# Side-chain changes in a minibinder against a TlpA family reductase

The target is a TlpA family protein disulfide reductase from unclassified Gammaproteobacteria, possibly a single domain of the full protein. The site centres on its thioredoxin-like Cys-Pro-Pro-Cys motif and the preceding tryptophan, flanked by nonpolar and charged side chains. The binder has 71 residues, forming a short N-terminal loop and three helices.

Target sequence: MKISNYFLIAIGGAVIGAASGFAWRAYDDAGQPEVQTPVAAVRQVDVLPNFTYPDLDGRQRSNDEFADKVVVLNFWATWCPPCRKETPEFVALQEAFGGQVQFIGIAIDDEDPVREFADTYGVNYPLLLGDVDAVAMSRSLGNRYEGLPFTVVAKPGGSVVLRHTGGLERSQLEPLLRELINAG

Starting binder sequence: QPQFMPQEIVREFLRRKGKGVSRREQRRFMRFMERYYRQFYRQQYGEDPSERDVRQFMRIMQKYFDFLLRQ

The two are predicted to dock like this:
């Protein structure tokens, strides 16, 4: 029997809930830490901040390019299991709404894995290389626990109307998109 | 559905341990992060992740760890 299996058993319980406080406690055998999130008291931004990140062709892309569209901004990574599950839904929605809705993926990842992912999943919207710097931007948009995936929907002009932690399905997102398009 | 929050775990580790984390403690923490990813992946998909996926996850977690140390 291995010490690593005992350690895995303790961590396994934490992974089901995915609660960071529980996983930390399983790691730290000493003392009961209190998890405090001082960011929870900080006011979220209500408008998409200005951002510029390179796309897979090395071109710097900014949210200004999409100011006249409903923007679905998605923070994700190739190694993120729930991110993979939602990507086909986003591809389908981009195809259905492409004239008035723009999906944008901000990858917390490296270029080569993102390029391979884009080819494998047939991603039809911009994938931007946010690297680890983009984690702070996601927090300012309401991603208090830095979870992936994290999705923000904004009206034309950048006003935020949805902040969602975790995977999204077409049935959760499509009604909002139709409402936003029709209101405009 | 369960939240996948590996960056929060890295940030919380460094918040509690401080910037003086030993190399031994860092290696132990990174082994914990690898097991966290494998377990979450298996729970979510019923199969083990590829070793390439594990390496990429670990690379990004190390990069985020180093980024936070510089803050």
């Amino acid at each position: 029997m291995k010490i690593s299996n005992y350690f895995l058993i303790a961590i396994g319980g934490a992974v089901i809930g995915a609660a960071s406080g529980f996983a930390w406690r399983a790691y730290d055998d000493a003392g009961q830490p209190e998890v405090q999130t001082p960011v929870a008291a900080v006011r979220q931004v209500d408008v998409l901040p200005n951002f510029t990140y390179p796309d897979l062709d090395g071109r710097q892309r900014s949210n200004d390019e999409f100011a006249d569209k409903v923007v679905v901004l998605n923070f994700w990574a190739t190694w993120c299991p729930p991110c993979r599950k939602e990507t086909p839904e986003f591809v389908a929605l981009q195809e259905a709404f492409g004239g008035q809705v723009q999906f944008i993926g901000i990858a917390i990842d490296d270029e080569d894995p993102v390029r391979e992912f884009a080819d494998t999943y047939g991603v039809n919207y911009p994938l931007l290389l946010g690297d680890v710097d983009a984690v702070a931007m996601s927090r300012s948009l309401g991603n208090r626990y830095e979870g992936l995936p994290f999705t923000v929907v904004a009206k034309p002009g950048g006003s935020v109307v949805l902040r969602h932690t975790g995977g999204l399905e077409r049935s959760q997102l499509e009604p909002l998109l139709r409402e936003l398009i029709n209101a405009g | 559905q369960p939240q996948f929050m590996p960056q929060e775990i890295v940030r919380e580790f460094l918040r509690r341990k401080g910037k003086g984390v030993s190399r031994r403690e860092q290696r132990r923490f990174m082994r914990f992060m690898e097991r966290y990813y494998r377990q979450f992946y298996r729970q979510q998909y019923g199969e083990d992740p590829s070793e390439r996926d594990v390496r990429q996850f670990m690379r990004i977690m190390q990069k985020y760890f180093d980024f936070l140390l510089r803050q």

All structures and outcomes here are model predictions, untested by experiment. Each round alters the best design so far and is compared with it. Changes always refer to binder positions.

## The N-terminal loop and first helix

Round 1 introduces F4N, which scores far below the starting design and is discarded. In the binder's opening loop, Phe4 lies against the target's Trp79, Cys80, Pro81 and Pro82, and forms a backbone-to-backbone hydrogen bond with Leu148. Asn4 keeps no stable contact. The binder also moves, and its Tyr37 loses its packing against Trp79 and Pro81. A small polar amide probably cannot replace a broad ring on this nonpolar surface, and the ring may also position the backbone for its hydrogen bond.

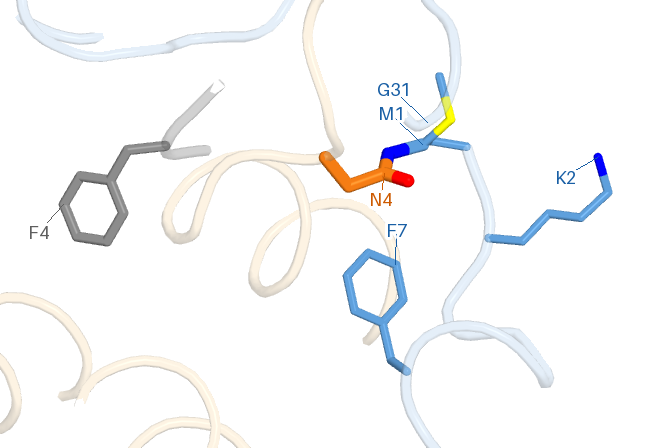
F4N, with the old binder overlaid on the new pose, near target Met1, Lys2, Phe7 and Gly31; close-ups show the old side chain in gray, the new in orange and target residues in blue. Here and below, any dashes link polar atoms that lie close in one sampled model; the text goes by what most predictions agree on, which may be fewer bonds.

In round 2, Q7L scores above the starting design and becomes the best design so far. Gln7, in helix 1, rests against the target's Leu148, whereas Leu7 reaches both Leu148 and Trp79. A branched hydrocarbon plausibly suits these nonpolar neighbours better than an amide does. As the binder resettles, its Tyr45 also meets target Lys85, while its Met5 draws away from Gly147.

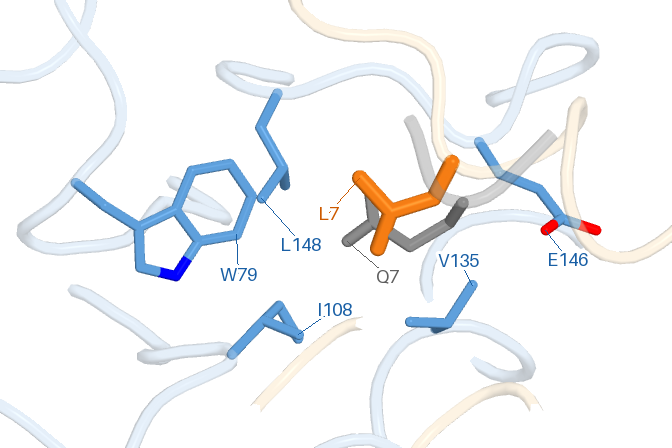
Q7L among target Trp79, Ile108, Val135, Glu146 and Leu148.

R11L, in round 3, scores about level with the Leu7 design and is not kept. Arg11 of helix 1 forms a salt bridge with the target's Glu146 but also lies near the like charge of Arg139. Leucine only grazes Glu146. Removing an attraction and a repulsion together may leave little net effect.

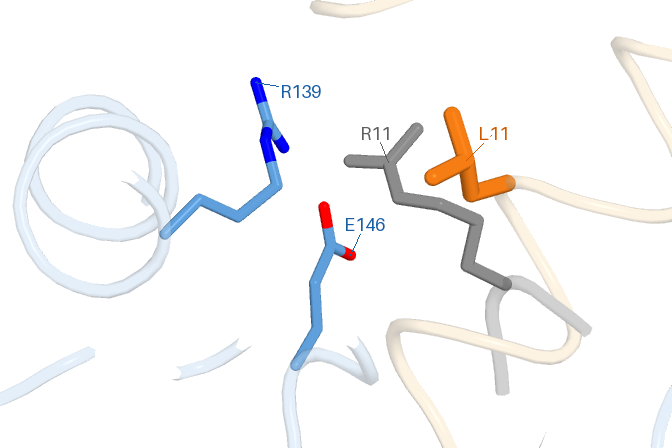
R11L beside target Arg139 and Glu146.

## The second and third helices and the interface margins

Round 4 tries F40M, and the design scores much as before, so Phe40 stays. This helix 2 ring covers the target's Pro81 and Pro82, while the more flexible methionine finds no lasting partner. Aromatic rings often stack well on proline, but this one appears dispensable, perhaps because other binder rings cover the same prolines.

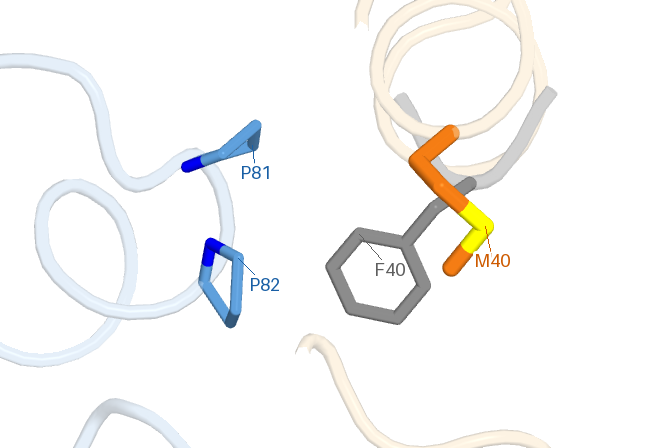
F40M beside target Pro81 and Pro82.

Round 5 combines E12F/Q56I/F67Q, which scores on a par with the best design so far and is set aside. In helix 3, Gln56 hydrogen-bonds to the target's Asp109 and Asp110 and touches Pro113; isoleucine gives up those bonds but lies against Trp79 and Pro113. Position 67 makes the opposite exchange: glutamine stays on target Val132 and replaces the ring's packing against Asp133 with a hydrogen bond. Phe12, in helix 1, reaches target Ile9, where glutamate had no partner. These effects may cancel, or each may be small.

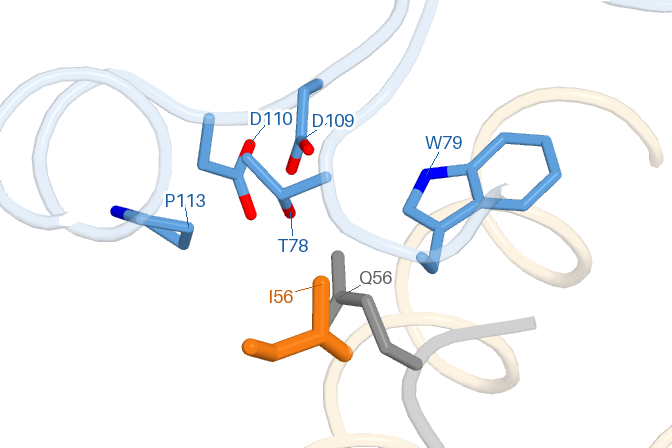
Q56I among target Thr78, Trp79, Asp109, Asp110 and Pro113.

With R28M in round 6, the design scores neither above nor below the best design so far, and the change is dropped. Neither arginine nor methionine at this helix 2 position holds a contact with the target, which fits the lack of effect.

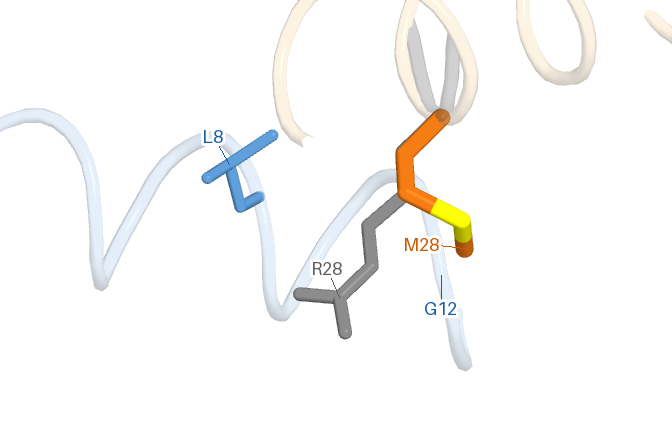
R28M, with the old binder overlaid on the new pose, near target Leu8 and Gly12.

P2F/F13H/F40M, in round 7, also scores about level and is not retained. Phe2 in the binder's loop gains a contact with target Ala14 that proline lacked, and Met40 again lets go of Pro81 and Pro82. Position 13 in helix 1 is unengaged with either side chain: the starting design's contacts between Phe13 and target Trp24 and Tyr27 have already lapsed. Contacts with the target's N-terminal region thus seem to vary readily between models.

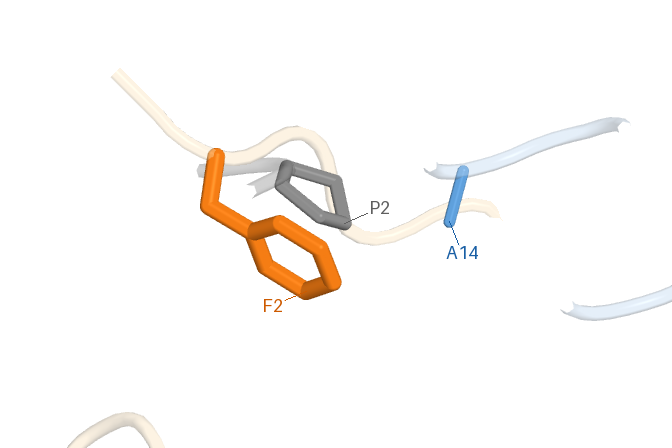
P2F, with the old binder overlaid on the new pose, near target Ala14.

## The region around Glu146 and the acidic flank

Round 8 makes L7R, which scores far below the best design so far, so leucine remains. Arginine leaves the target's Trp79 and Leu148, lying instead against Val135 and hydrogen-bonding to the backbone of Glu146. The binder repositions and picks up contacts with target Ile16, Ala23 and Trp24, which do not make up the loss. The likely difficulty is a long, charged side chain in a largely nonpolar recess, where shedding its water is costly.

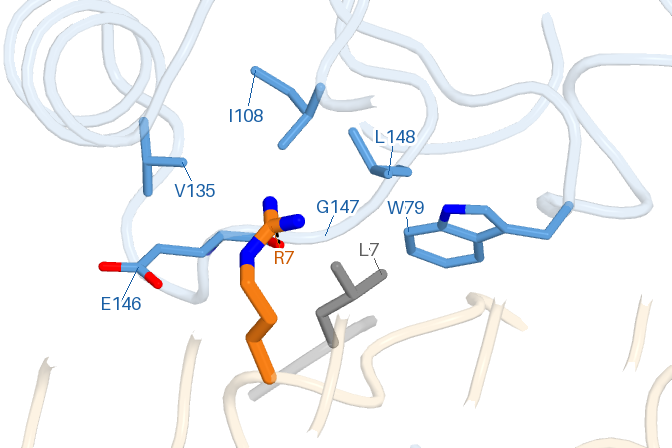
L7R among target Trp79, Ile108, Val135, Glu146, Gly147 and Leu148.

In round 9, F13W/R16K/R52H scores roughly even with the Leu7 design and goes no further. Positions 13 and 16 of helix 1 have no persistent target contact before or after. In helix 3, histidine gives up the salt bridge between Arg52 and target Glu116. That pair may contribute little, as is common for salt bridges exposed to water.

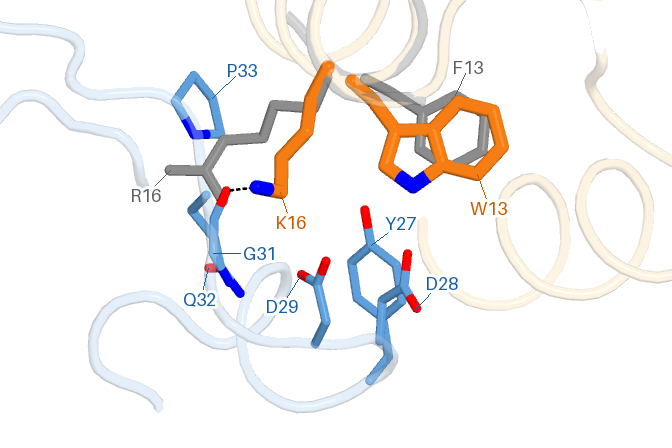
R16K and F13W, with the old binder overlaid on the new pose, near target Tyr27, Asp28, Asp29 and Gln32.

Q3E/K63Q/Y64R scores below the best design so far in round 10 and is rejected. Loop position 3 is unengaged in both designs. In helix 3, Lys63 forms salt bridges with the target's Asp110 and Asp131 and rests on Val132, whereas glutamine merely brushes Asp110. Tyr64 covers target Val132 and Val135 and hydrogen-bonds to Glu146; arginine keeps Val135 and pairs with Glu146 but leaves Val132. Lost charge pairing and poorer cover of Val132 are both plausible causes, and this round cannot separate them.

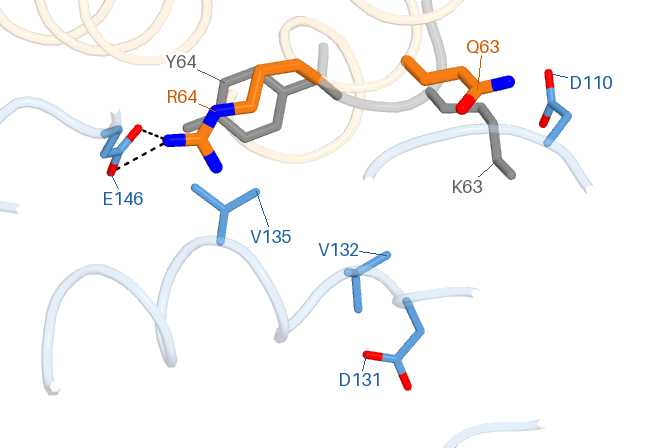
Y64R and K63Q among target Asp110, Asp131, Val132, Val135 and Glu146.

Round 11 tests R11N, with no clear movement above or below the best design so far, and arginine stays. Asparagine replaces the salt bridge to target Glu146 with a hydrogen bond and removes the positive charge near Arg139. Since charged, polar and nonpolar residues fare alike here, position 11 appears permissive.

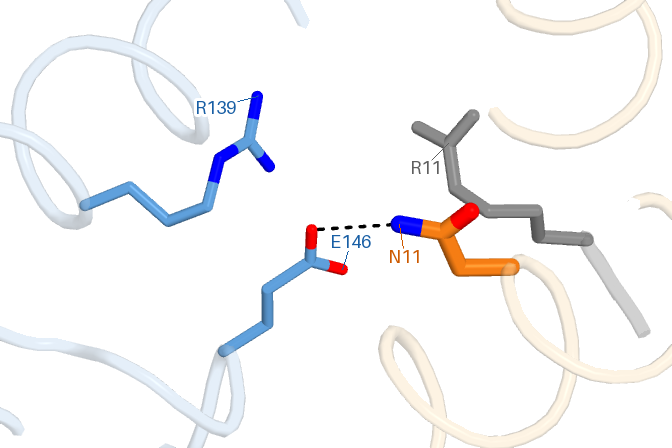
R11N beside target Arg139 and Glu146.

The charge reversal E8K, in round 12, likewise scores level and is left behind. Glutamate and lysine at this helix 1 position both lean against the target's Tyr145. That contact seems indifferent to the sign of the charge.

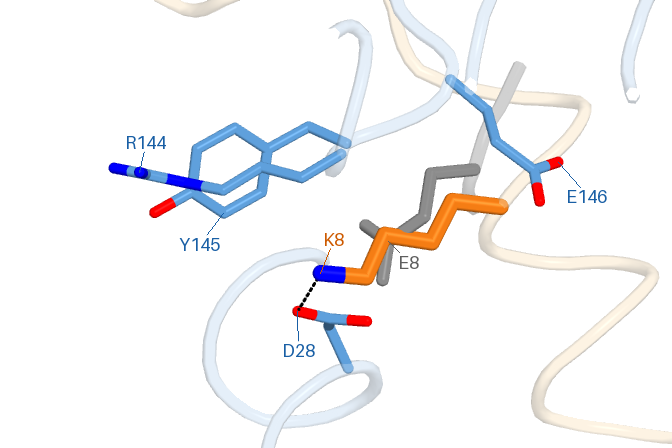
E8K near target Asp28, Arg144, Tyr145 and Glu146.

In round 13, M5R/L7Q/F67H scores about the same as the best design so far and is not adopted. Loop residue Met5 only skims the target, while arginine settles against Tyr145 and Gly147. Gln7 trades leucine's firm contact with target Trp79 and Leu148 for glancing ones, and His67 keeps Val132 but loses Asp133. Given round 2, a cost from restoring glutamine would be expected. The accompanying changes may offset it, though neither is tested alone.

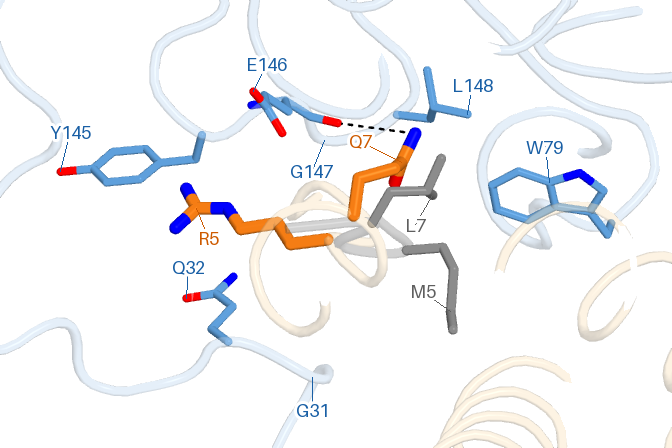
M5R and L7Q near target Trp79, Tyr145, Glu146, Gly147 and Leu148.

## The Tyr145 loop and the face of the second helix

Round 14 brings E8D/F29D/D53N, which scores below the Leu7 design and is discarded. Asp8 keeps the contact with target Tyr145, adds a backbone hydrogen bond to it, and touches Glu146. Position 29 in helix 2 is unengaged either way. In helix 3, Asp53 forms a salt bridge with target Arg84, which asparagine only faintly contacts. Losing that bridge could explain the result, but so could placing an acid against Glu146, or an effect of Asp29 on its own helix.

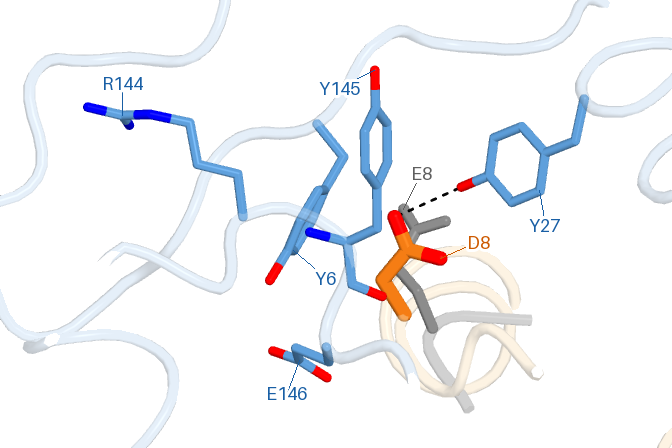
E8D near target Arg144, Tyr145 and Glu146.

M5R/E8G/Y41F, in round 15, scores above the Leu7 design and replaces it as the best design so far. Arg5, like the methionine before it, makes only light contact around target Glu146 and Gly147, and Gly8 loosens the contact with Tyr145. In helix 2, Phe41 stays on target Pro81 but lacks the hydroxyl that bonded to Arg84. The altered residues therefore offer no evident explanation for the gain. The binder does shift so that its Leu7 also reaches target Ile108, which may improve nonpolar burial, but no single change can be credited.

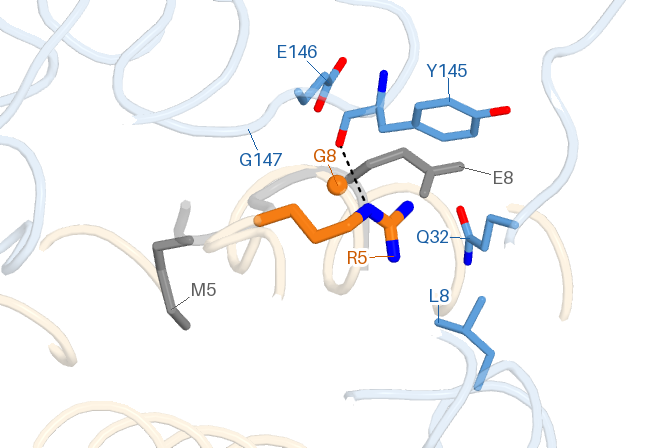
M5R and E8G, with the old binder overlaid on the new pose, near target Tyr145, Glu146 and Gly147.

In round 16, P6M/F32M/K63R scores level with this new design and is not carried forward. Methionine at position 6 of helix 1 loses proline's contact with target Trp79. In helix 2, Met32 leaves target Ile11 and only grazes Ile9. Arg63 preserves lysine's salt bridges to Asp110 and Asp131 and its contact with Val132, suggesting that either basic side chain serves.

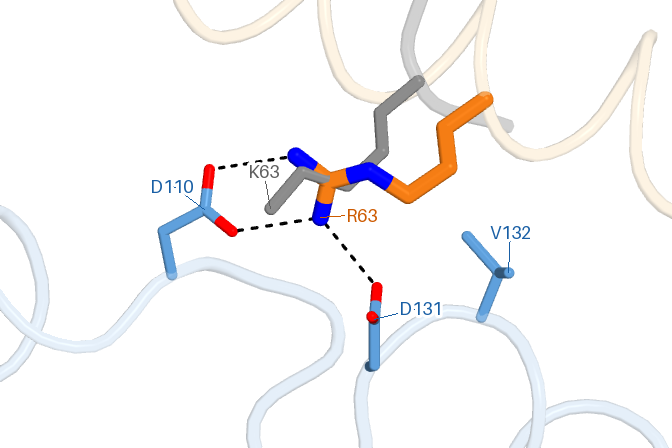
K63R among target Asp110, Asp131 and Val132.

F29Y, in round 17, scores no differently to any clear degree, and phenylalanine is retained. Phe29 has no regular target partner, and tyrosine makes only a passing contact with Ala30. The binder's Phe32 slips off target Ile11 without evident cost, consistent with a minor role for this margin.

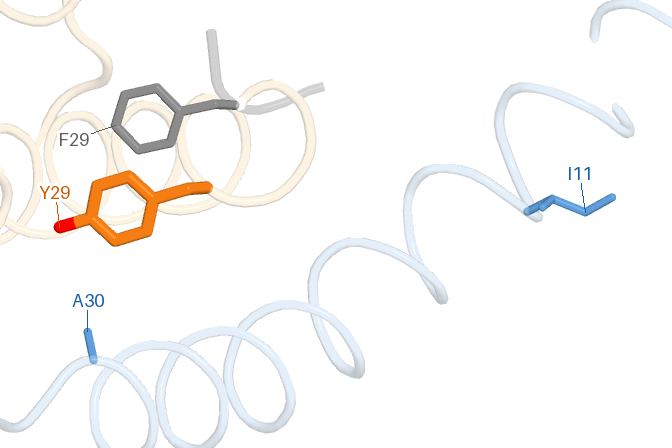
F29Y near target Ile11 and Ala30.

## The assembled interface

The best design overall is that of round 15, carrying M5R/Q7L/E8G/Y41F. It scores far above the starting design, and its interface is predicted with confidence.

Final binder sequence: QPQFRPLGIVREFLRRKGKGVSRREQRRFMRFMERYYRQFFRQQYGEDPSERDVRQFMRIMQKYFDFLLRQ

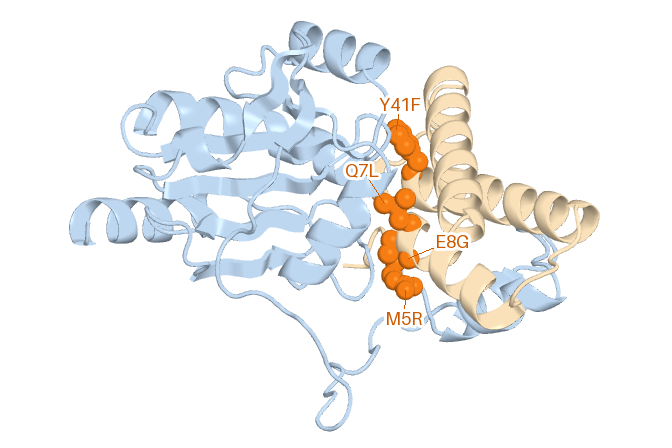
The final complex, with the target in pale blue, the binder in pale orange and the side chains that differ from the start as orange spheres.

The predictions favor a nonpolar core over the target's Trp79, Pro81 and Leu148. The clearest preferences are at binder position 4, where phenylalanine spans Trp79 through Pro82, and position 7, where leucine meets Trp79, Ile108 and Leu148. Binder residues Tyr37, Phe41 and Tyr45 cover Pro81, while Phe57, Ile60 and Met61 surround Trp79; of these only position 41 is varied, so the others are supported by their modelled contacts alone.

Around the core, the predictions favor keeping lysine or arginine at binder position 63 against target Asp110 and Asp131, tyrosine at 64 over Val132 and Val135, and aspartate at 53 opposite Arg84, although this evidence comes from combined changes. Binder positions 11, 28 and 40 tolerate the substitutions tried, and extra contacts with the target's N-terminal region bring no evident benefit. The changes most clearly to avoid are a small polar residue in place of Phe4 and a long, charged one in place of Leu7.